Client: Which surface of the target does the binder cover?

Consultant: A largely helical face of an AraC-family transcriptional regulator from Sinorhizobium, with aromatic side chains bordered by charged ones. Every structure and outcome here reflects a prediction of the interface, not a laboratory measurement.

Client: Here is the target: MVQDSCDLLAQQVDQKITLSKLARMIGTNRTTLVNRFEASFNCGPMTWLRHYRMTLAAGSLRNGHESVATVAESLGYENSNNFSTAFKAFHGLSPLRYRKMVAGREKPA

And the starting nanobody: QVQLQESGGGLVQPGGSLRLSCAASGSISNIWLSGWYRQTPGNQRELVATIYSSGTTVYADSLKGRFTISRENAENTVYLQMNSLKPEDTAIYYCKYVAPKSRDDFADYWGQGTQVTVSS

This is the structural model for those sequences.
């Protein structure tokens, strides 16, 4: 259940997915799914997905040349402001500052 | 409540080395990310280095090759080895952990800071 949920969330990382949709896709109810995730990760599935998205975002900003808006969209964010707020809360600085600080060798076109 | 405490700061000559450590004083588990940041008066905190639960490390590009982040998983301790120190490395160094807090939230935890002074 938990591993299948993580695999599904990773496959759907670019999609707006709800807890209800995830539970339906796994064939369980929301309460059971959340309880199993909390036992494994100390958080719910949607919080785990935020963590996963922020990890991928950091990699994309470090290794790629896509705009912040394009990175946000590829990770299921509807607008770059929400993405930037979440990224700053997680990584401690804005996506643009992050790229400048860690990807000095990353060449803009 | 979880509190982080930095240690190992101090005064050092240019070219010298320091090793910072950060330890949690409370219960914290499933740490997603640990990092070091630094701040000079009048400026925003800047990233120094990050280590993810996977072991992947990321450094500020200007510091690459001089600083090394590492962690001790059994003790939830993160270290910053600082070599070839320069006067511009003078700052307050903060550690940060990010970990799940509850079903719907995560928290970032910050240390109190440790002063590093590199005298010219």
């Amino acid at each position: 259940m938990v591993q299948d949920s993580c695999d599904l969330l990773a496959q759907q990382v670019d999609q707006k997915i709800t807890l209800s949709k995830l539970a339906r896709m796994i064939g369980t109810n929301r309460t059971t799914l959340v309880n199993r995730f909390e036992a494994s990760f100390n958080c719910g599935p949607m919080t785990w997905l935020r963590h996963y998205r922020m990890t991928l975002a950091a990699g994309s900003l470090r290794n790629g040349h896509e705009s912040v808006a394009t990175v946000a969209e590829s990770l299921g964010y509807e607008n770059s402001n929400n993405f930037s707020t979440a990224f700053k809360a997680f990584h401690g600085l804005s996506p643009l500052r992050y790229r400048k600080m860690v990807a000095g060798r990353e060449k803009p076109a | 409540q979880v509190q982080l405490q930095e240690s190992g700061g101090g005064l050092v000559q240019p070219g010298g080395s320091l090793r910072l450590s950060c330890a949690a004083s409370g219960s914290i588990s499933n740490i997603w990310l640990s990092g070091w940041y630094r701040q000079t008066p009048g400026n925003q905190r800047e990233l120094v280095a990050t280590i993810y639960s996977s072991g992947t490390t990321v450094y500020a590009d200007s510091l690459k090759g001089r600083f090394t982040i590492s962690r001790e998983n059994a003790e939830n301790t993160v270290y910053l080895q600082m070599n070839s120190l320069k006067p511009e490395d003078t700052a307050i160094y903060y550690c940060k952990y990010v970990a799940p807090k509850s079903r719907d939230d995560f928290a970032d935890y910050w240390g109190q800071g440790t002063q590093v002074t590199v005298s010219s």

Numbering is sequential along each chain, and each design builds on the best so far, the parent. First comes Val58 to Asp in CDR2, where valine rests against the target's Arg62 and Val102. True or false: predicted binding changes very little.

Consultant: True, so the parent stays. Aspartate forms a salt bridge with the target's Arg62 and a hydrogen bond to its Tyr98, but these gains may just offset the lost hydrophobic contact and the cost of shedding water.

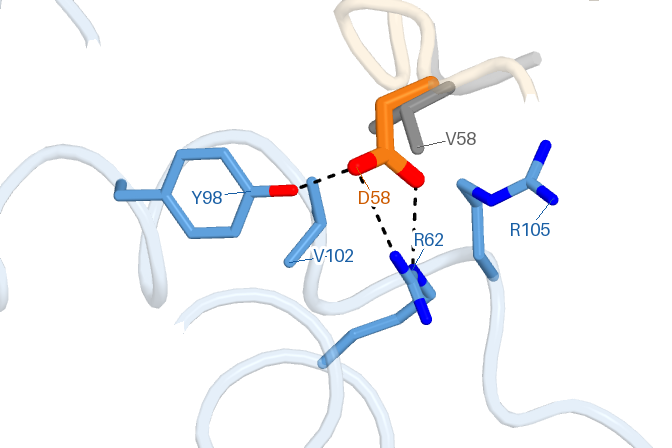
Val58 to Asp, with the old side chain gray, the new one orange, and target residues, including Arg62, Tyr98 and Val102, blue. Each close-up shows one of several predicted models, with close polar atoms joined by dashes; the text counts only contacts that most of the models share.

Client: Asp108 in CDR3 only grazes the target's Ala89. Say whether Asp108 to Tyr raises predicted binding.

Consultant: It does, and this becomes the parent. Tyrosine lies against the target's Ala89 and Phe90, while the binder's Phe106 gains contact with target Thr47 and His51. A ring probably suits that nonpolar patch better than a short, charged side chain.

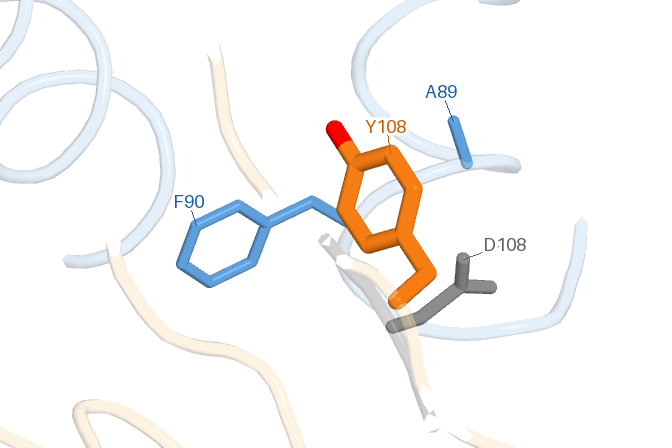
Asp108 to Tyr beside the target's Ala89 and Phe90.

Client: Tyr59 in CDR2 skims the target's Met101 and Val102. Does Tyr59 to Asn bring stronger predicted binding?

Consultant: No, it matches the parent, which we keep. Asparagine is just as peripheral, suggesting this side chain contributes little.

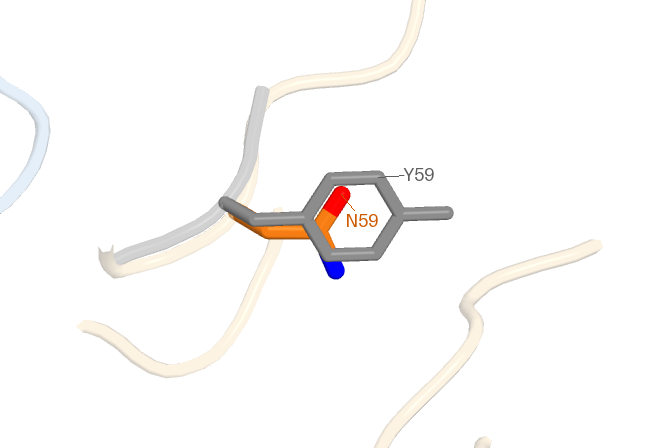
Tyr59 to Asn, with no target residue close enough to be drawn.

Client: Leu33 in CDR1 leans on the target's Phe90, and Val58 on its Arg62 and Val102. How would Leu33 to Gln with Val58 to Ser change engagement?

Consultant: Predicted engagement weakens sharply, so neither is kept. Glutamine still meets the target's Phe90, and serine hydrogen-bonds to its Tyr98. Trading hydrophobic side chains for polar ones may be the cost, but either swap could be responsible.

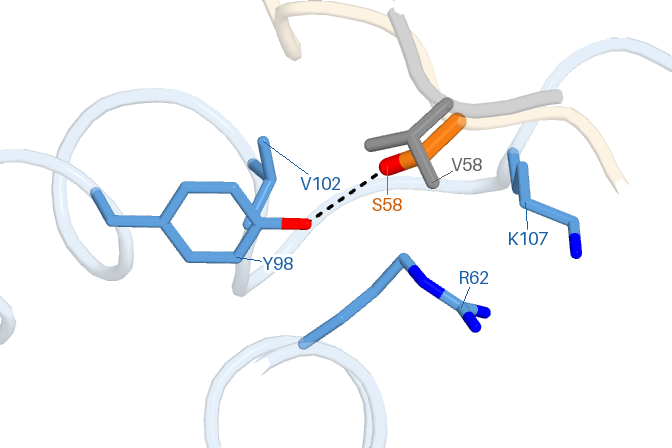
Val58 to Ser near the target's Arg62, Tyr98 and Val102.

Client: How should Leu33 to Ile alone, at that same Phe90 contact, rank against the parent?

Consultant: Below it in predicted binding, so leucine stays. Isoleucine still touches the target's Phe90, but the binder's Trp32 loses that ring, its Tyr52 loses a hydrogen bond to target His91, and its Pro100 leaves target Cys43. Branching nearer the backbone may shift the neighboring loops.

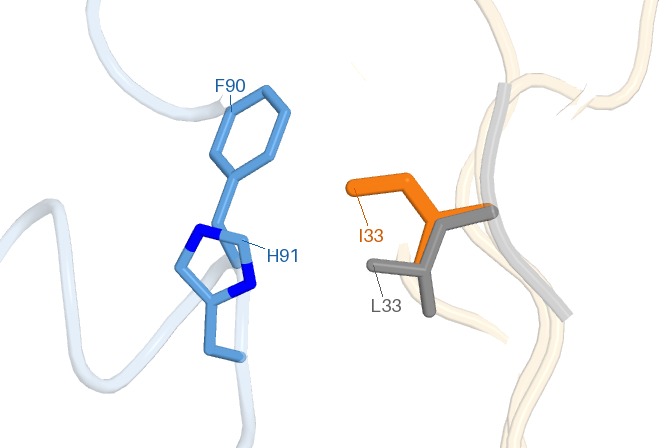
Leu33 to Ile beside the target's Phe90 and His91.

Client: Trp32 in CDR1 started out against the target's Cys43, His51 and Phe90. True or false: Trp32 to Phe changes predicted binding very little.

Consultant: False; it improves, giving a new parent. Of those partners, phenylalanine keeps only His51, so the contacts don't explain the gain. Perhaps the smaller ring fits with less crowding.

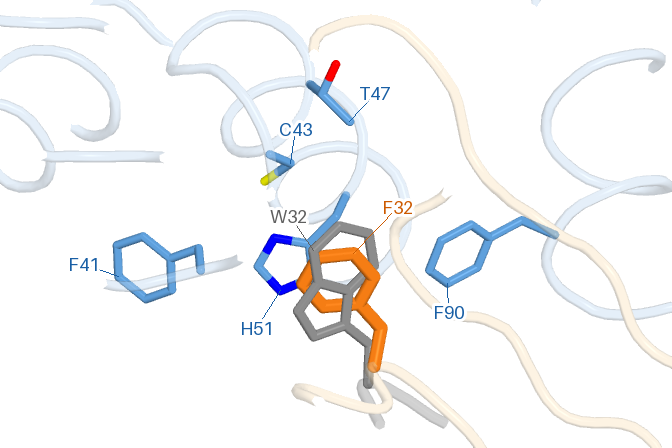
Trp32 to Phe among the target's Phe41, Cys43, Thr47, His51 and Phe90.

Client: Ser29 in CDR1 hydrogen-bonds to the target's Asn42, and Tyr108 covers its Ala89 and Phe90. Say whether Ser29 to Pro with Tyr108 to Thr raises predicted binding.

Consultant: It doesn't; it lowers it greatly, and both are dropped. Proline lacks serine's hydroxyl and merely brushes the target's Asn42, while threonine hardly reaches its Ala89. The binder's Lys96 also shifts a backbone hydrogen bond from target Ala89 to His91. Losing the tyrosine ring probably hurts, though proline may share the blame.

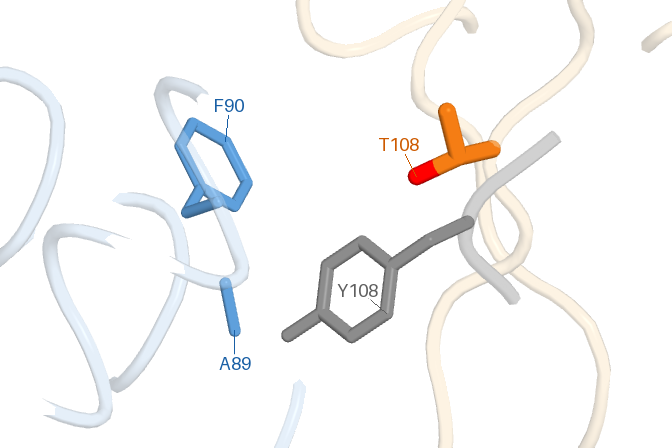
Tyr108 to Thr beside the target's Ala89 and Phe90.

Client: Phe32 sits against the target's His51. Does Phe32 to Asn bring stronger predicted binding?

Consultant: No, it weakens markedly, so phenylalanine stays. Asparagine adds a hydrogen bond to that histidine, but the binder's Asn30 loses one to the backbone of target Phe41, and its Tyr52 leaves target Thr55. The site seems to prefer a moderately sized hydrophobic ring to a small polar group.

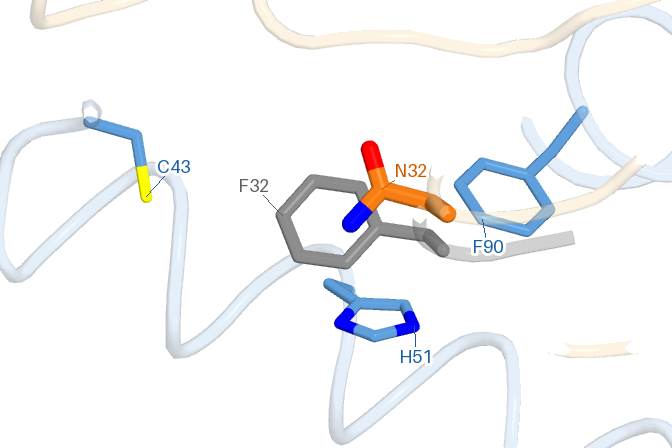
Phe32 to Asn near the target's Cys43, His51 and Phe90.

Client: In CDR3, Asp105 lightly touches the target's Thr47 and Arg50, while Phe106 nestles among its Thr47, Arg50, His51 and Phe90. How would Asp105 to Phe with Phe106 to Pro change engagement?

Consultant: Predicted engagement falls steeply, and the parent stands. The model cannot place this binder reliably, so new contacts are unknown. Proline may distort the loop and leave a hydrophobic gap, but the swaps can't be separated.

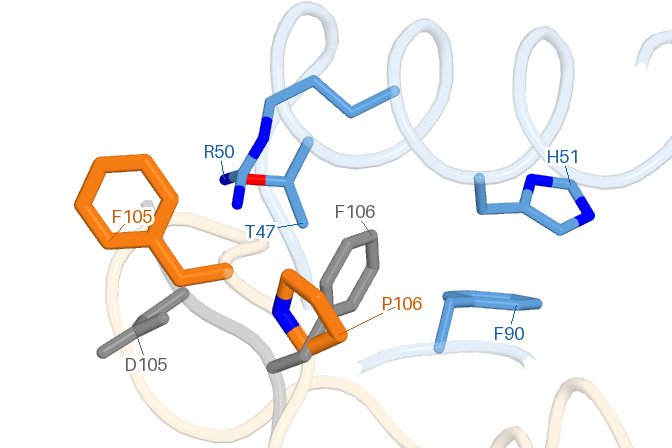
Asp105 to Phe and Phe106 to Pro, overlaid on the parent's pose near the target's Thr47, Arg50, His51 and Phe90.

Client: Pro100 in CDR3 presses against the target's Asn42 and Cys43. Where should Pro100 to Val rank?

Consultant: Far below the parent in predicted binding, so proline stays. No dependable pose emerges. Since valine is similar in size and also nonpolar, proline's backbone constraint may be what holds CDR3 in shape.

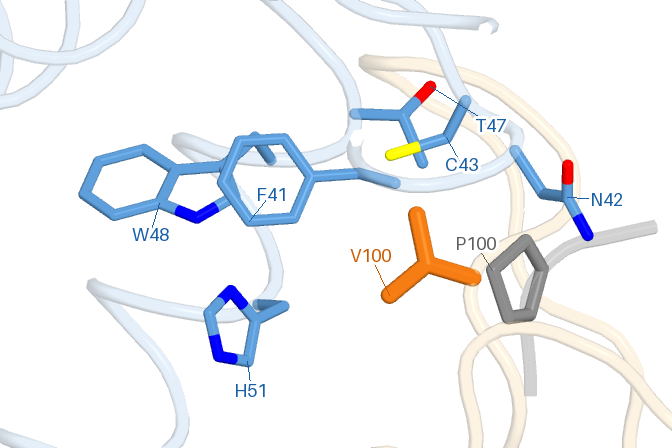
Pro100 to Val, overlaid on the parent's pose near the target's Phe41, Asn42, Cys43 and Trp48.

Client: Leu33 touches the target's Phe90, as does Phe106, which also meets its Thr47, Arg50 and His51. True or false: Leu33 to Lys with Phe106 to Leu changes predicted binding very little.

Consultant: False; it deteriorates, and the pair is set aside. Lysine lies along the target's Phe90 and His91 and hydrogen-bonds to the Phe90 backbone, while leucine retains only Thr47 and Phe90. The binder's Tyr52 loses its hydrogen bond to target His91. A charge among those rings may be costly, though this design alone can't assign blame.

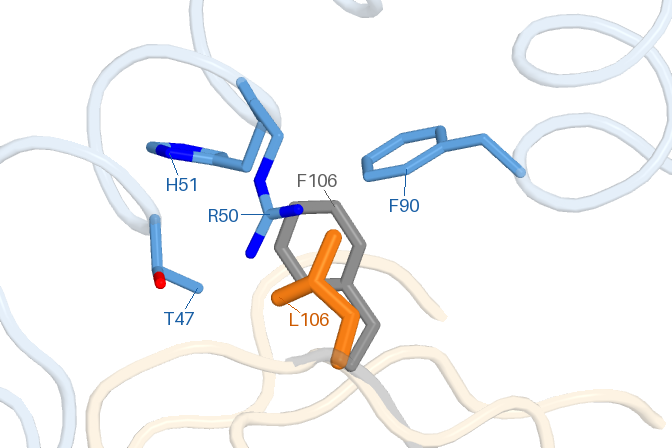
Phe106 to Leu among the target's Thr47, Arg50, His51 and Phe90.

Client: Val58 still meets the target's Arg62 and Val102. Say whether Val58 to Asp raises predicted binding in the current parent.

Consultant: It doesn't; binding is flat, and valine stays. Aspartate again pairs with the target's Arg62 and hydrogen-bonds to its Tyr98. An attractive salt bridge evidently need not bring a net gain.

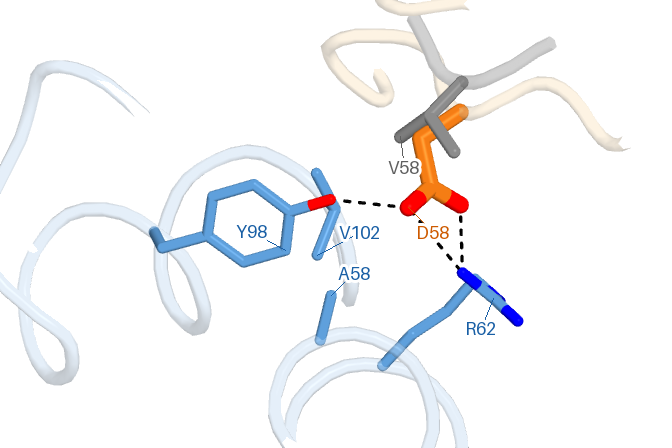
Val58 to Asp near the target's Arg62, Tyr98 and Val102.

Client: Asp105 lies at the fringe of the target's Thr47 and Arg50. Does Asp105 to Thr bring stronger predicted binding?

Consultant: No, it equals the parent, which is retained. Threonine makes the same glancing contacts, so the negative charge seems dispensable despite the nearby arginine.

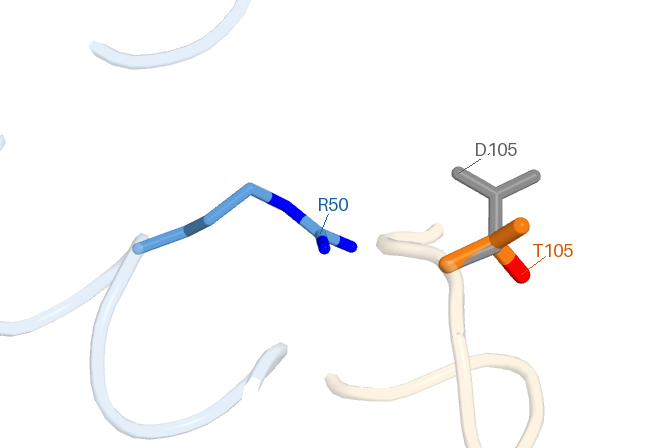
Asp105 to Thr near the target's Arg50.

Client: Take Val58, against the target's Arg62 and Val102, and Phe106, against its Thr47, Arg50, His51 and Phe90. How would Val58 to Ala with Phe106 to Leu change engagement?

Consultant: Predicted engagement strengthens, and both swaps enter the parent. Alanine keeps the target's Arg62, leucine keeps its Thr47 and Phe90, and the binder's Phe32 now reaches target Trp48. Smaller side chains may let the binder settle closer, though neither swap can claim the credit alone. This also points to Lys33 as the likelier problem in the earlier pairing with Leu106.

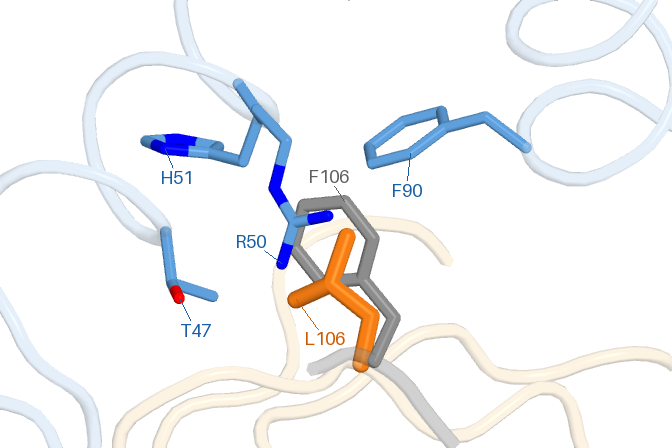
Phe106 to Leu beside the target's Thr47, Arg50, His51 and Phe90.

Client: Pro100 contacts the target's Asn42 and Cys43. Arg103, also in CDR3, lies against target Val34, forms a salt bridge with Glu38, and makes backbone hydrogen bonds involving Gly44 and Thr47. How should Pro100 to Val with Arg103 to Gln rank?

Consultant: Far below the parent in predicted binding, so both are discarded. The pose is too uncertain to read contacts from. Glutamine cannot form that salt bridge, but Val100 was very damaging by itself, so arginine's importance remains unresolved.

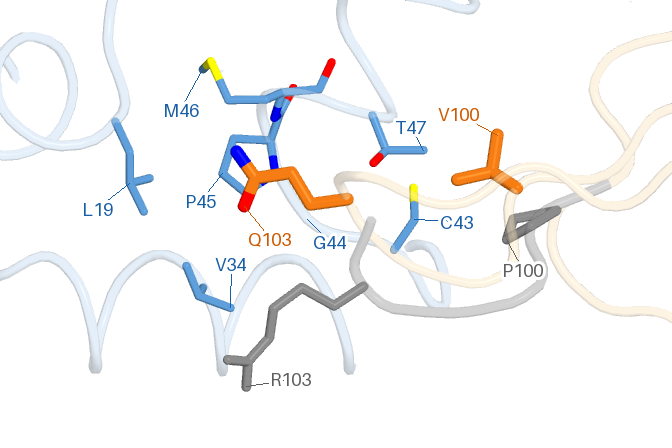
Pro100 to Val and Arg103 to Gln, overlaid on the parent's pose near the target's Val34, Cys43, Gly44 and Thr47.

Client: Leu33 rests on the target's Phe90, and Ser102 in CDR3 brushes its Asn42 and Cys43. True or false: Leu33 to Phe with Ser102 to Thr changes predicted binding very little.

Consultant: True, so the parent is unchanged. Phenylalanine touches the target's Phe90 and His91, and threonine remains marginal. The binder's Lys96 loses its hydrogen bond to the backbone of target Phe90, perhaps offsetting the extra ring contact.

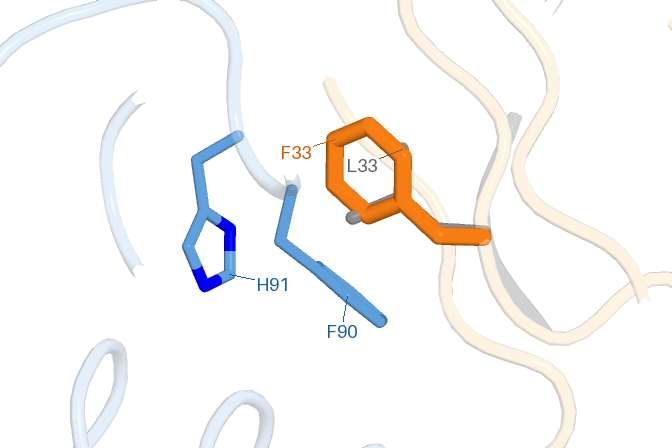
Leu33 to Phe beside the target's Phe90 and His91.

Client: Which design is best overall?

Consultant: The one carrying Trp32 to Phe, Val58 to Ala, Phe106 to Leu and Asp108 to Tyr. It has a confidently modelled interface and is predicted to bind far better than the start: QVQLQESGGGLVQPGGSLRLSCAASGSISNIFLSGWYRQTPGNQRELVATIYSSGTTAYADSLKGRFTISRENAENTVYLQMNSLKPEDTAIYYCKYVAPKSRDDLAYYWGQGTQVTVSS

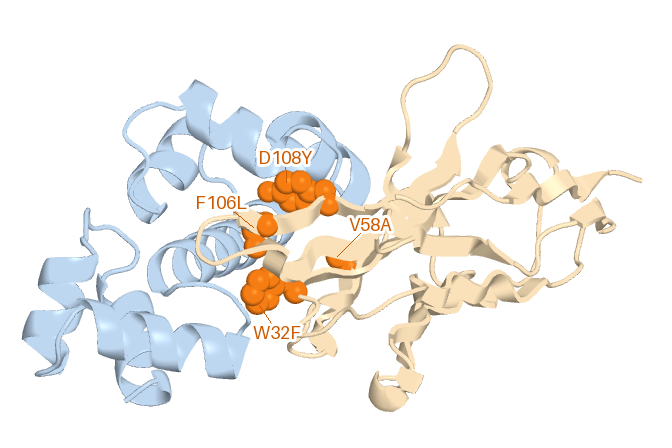
The whole final complex, with the target pale blue, the binder pale orange, and side chains that differ from the start as orange spheres.

Client: What does this target want from a binder?

Consultant: The predictions favor hydrophobic cover around the target's Phe90, supplied by the binder's Leu33, Val98, Leu106 and Tyr108. They prefer tyrosine to aspartate at binder position 108, and phenylalanine to tryptophan or asparagine at 32, facing target Trp48 and His51. Leucine suits 33, with phenylalanine apparently tolerated. Alanine at 58 and leucine at 106 are favored as a pair, and proline at 100 seems needed to shape CDR3.

Polar contacts surround that core: the binder's Arg103 with target Glu38, Tyr52 with His91, and Lys96 with the backbone of Ala89 and Phe90. These look worth preserving, though none was tested alone. Binder positions 59 and 105 accept the small polar replacements tried, without benefit.

The predictions argue against isoleucine at 33 and valine at 100 and, less certainly, against polar or charged side chains at 33 and proline at 29 or 106. Above all, they discourage giving up a well-fitting hydrophobic contact merely to add a hydrogen bond or salt bridge.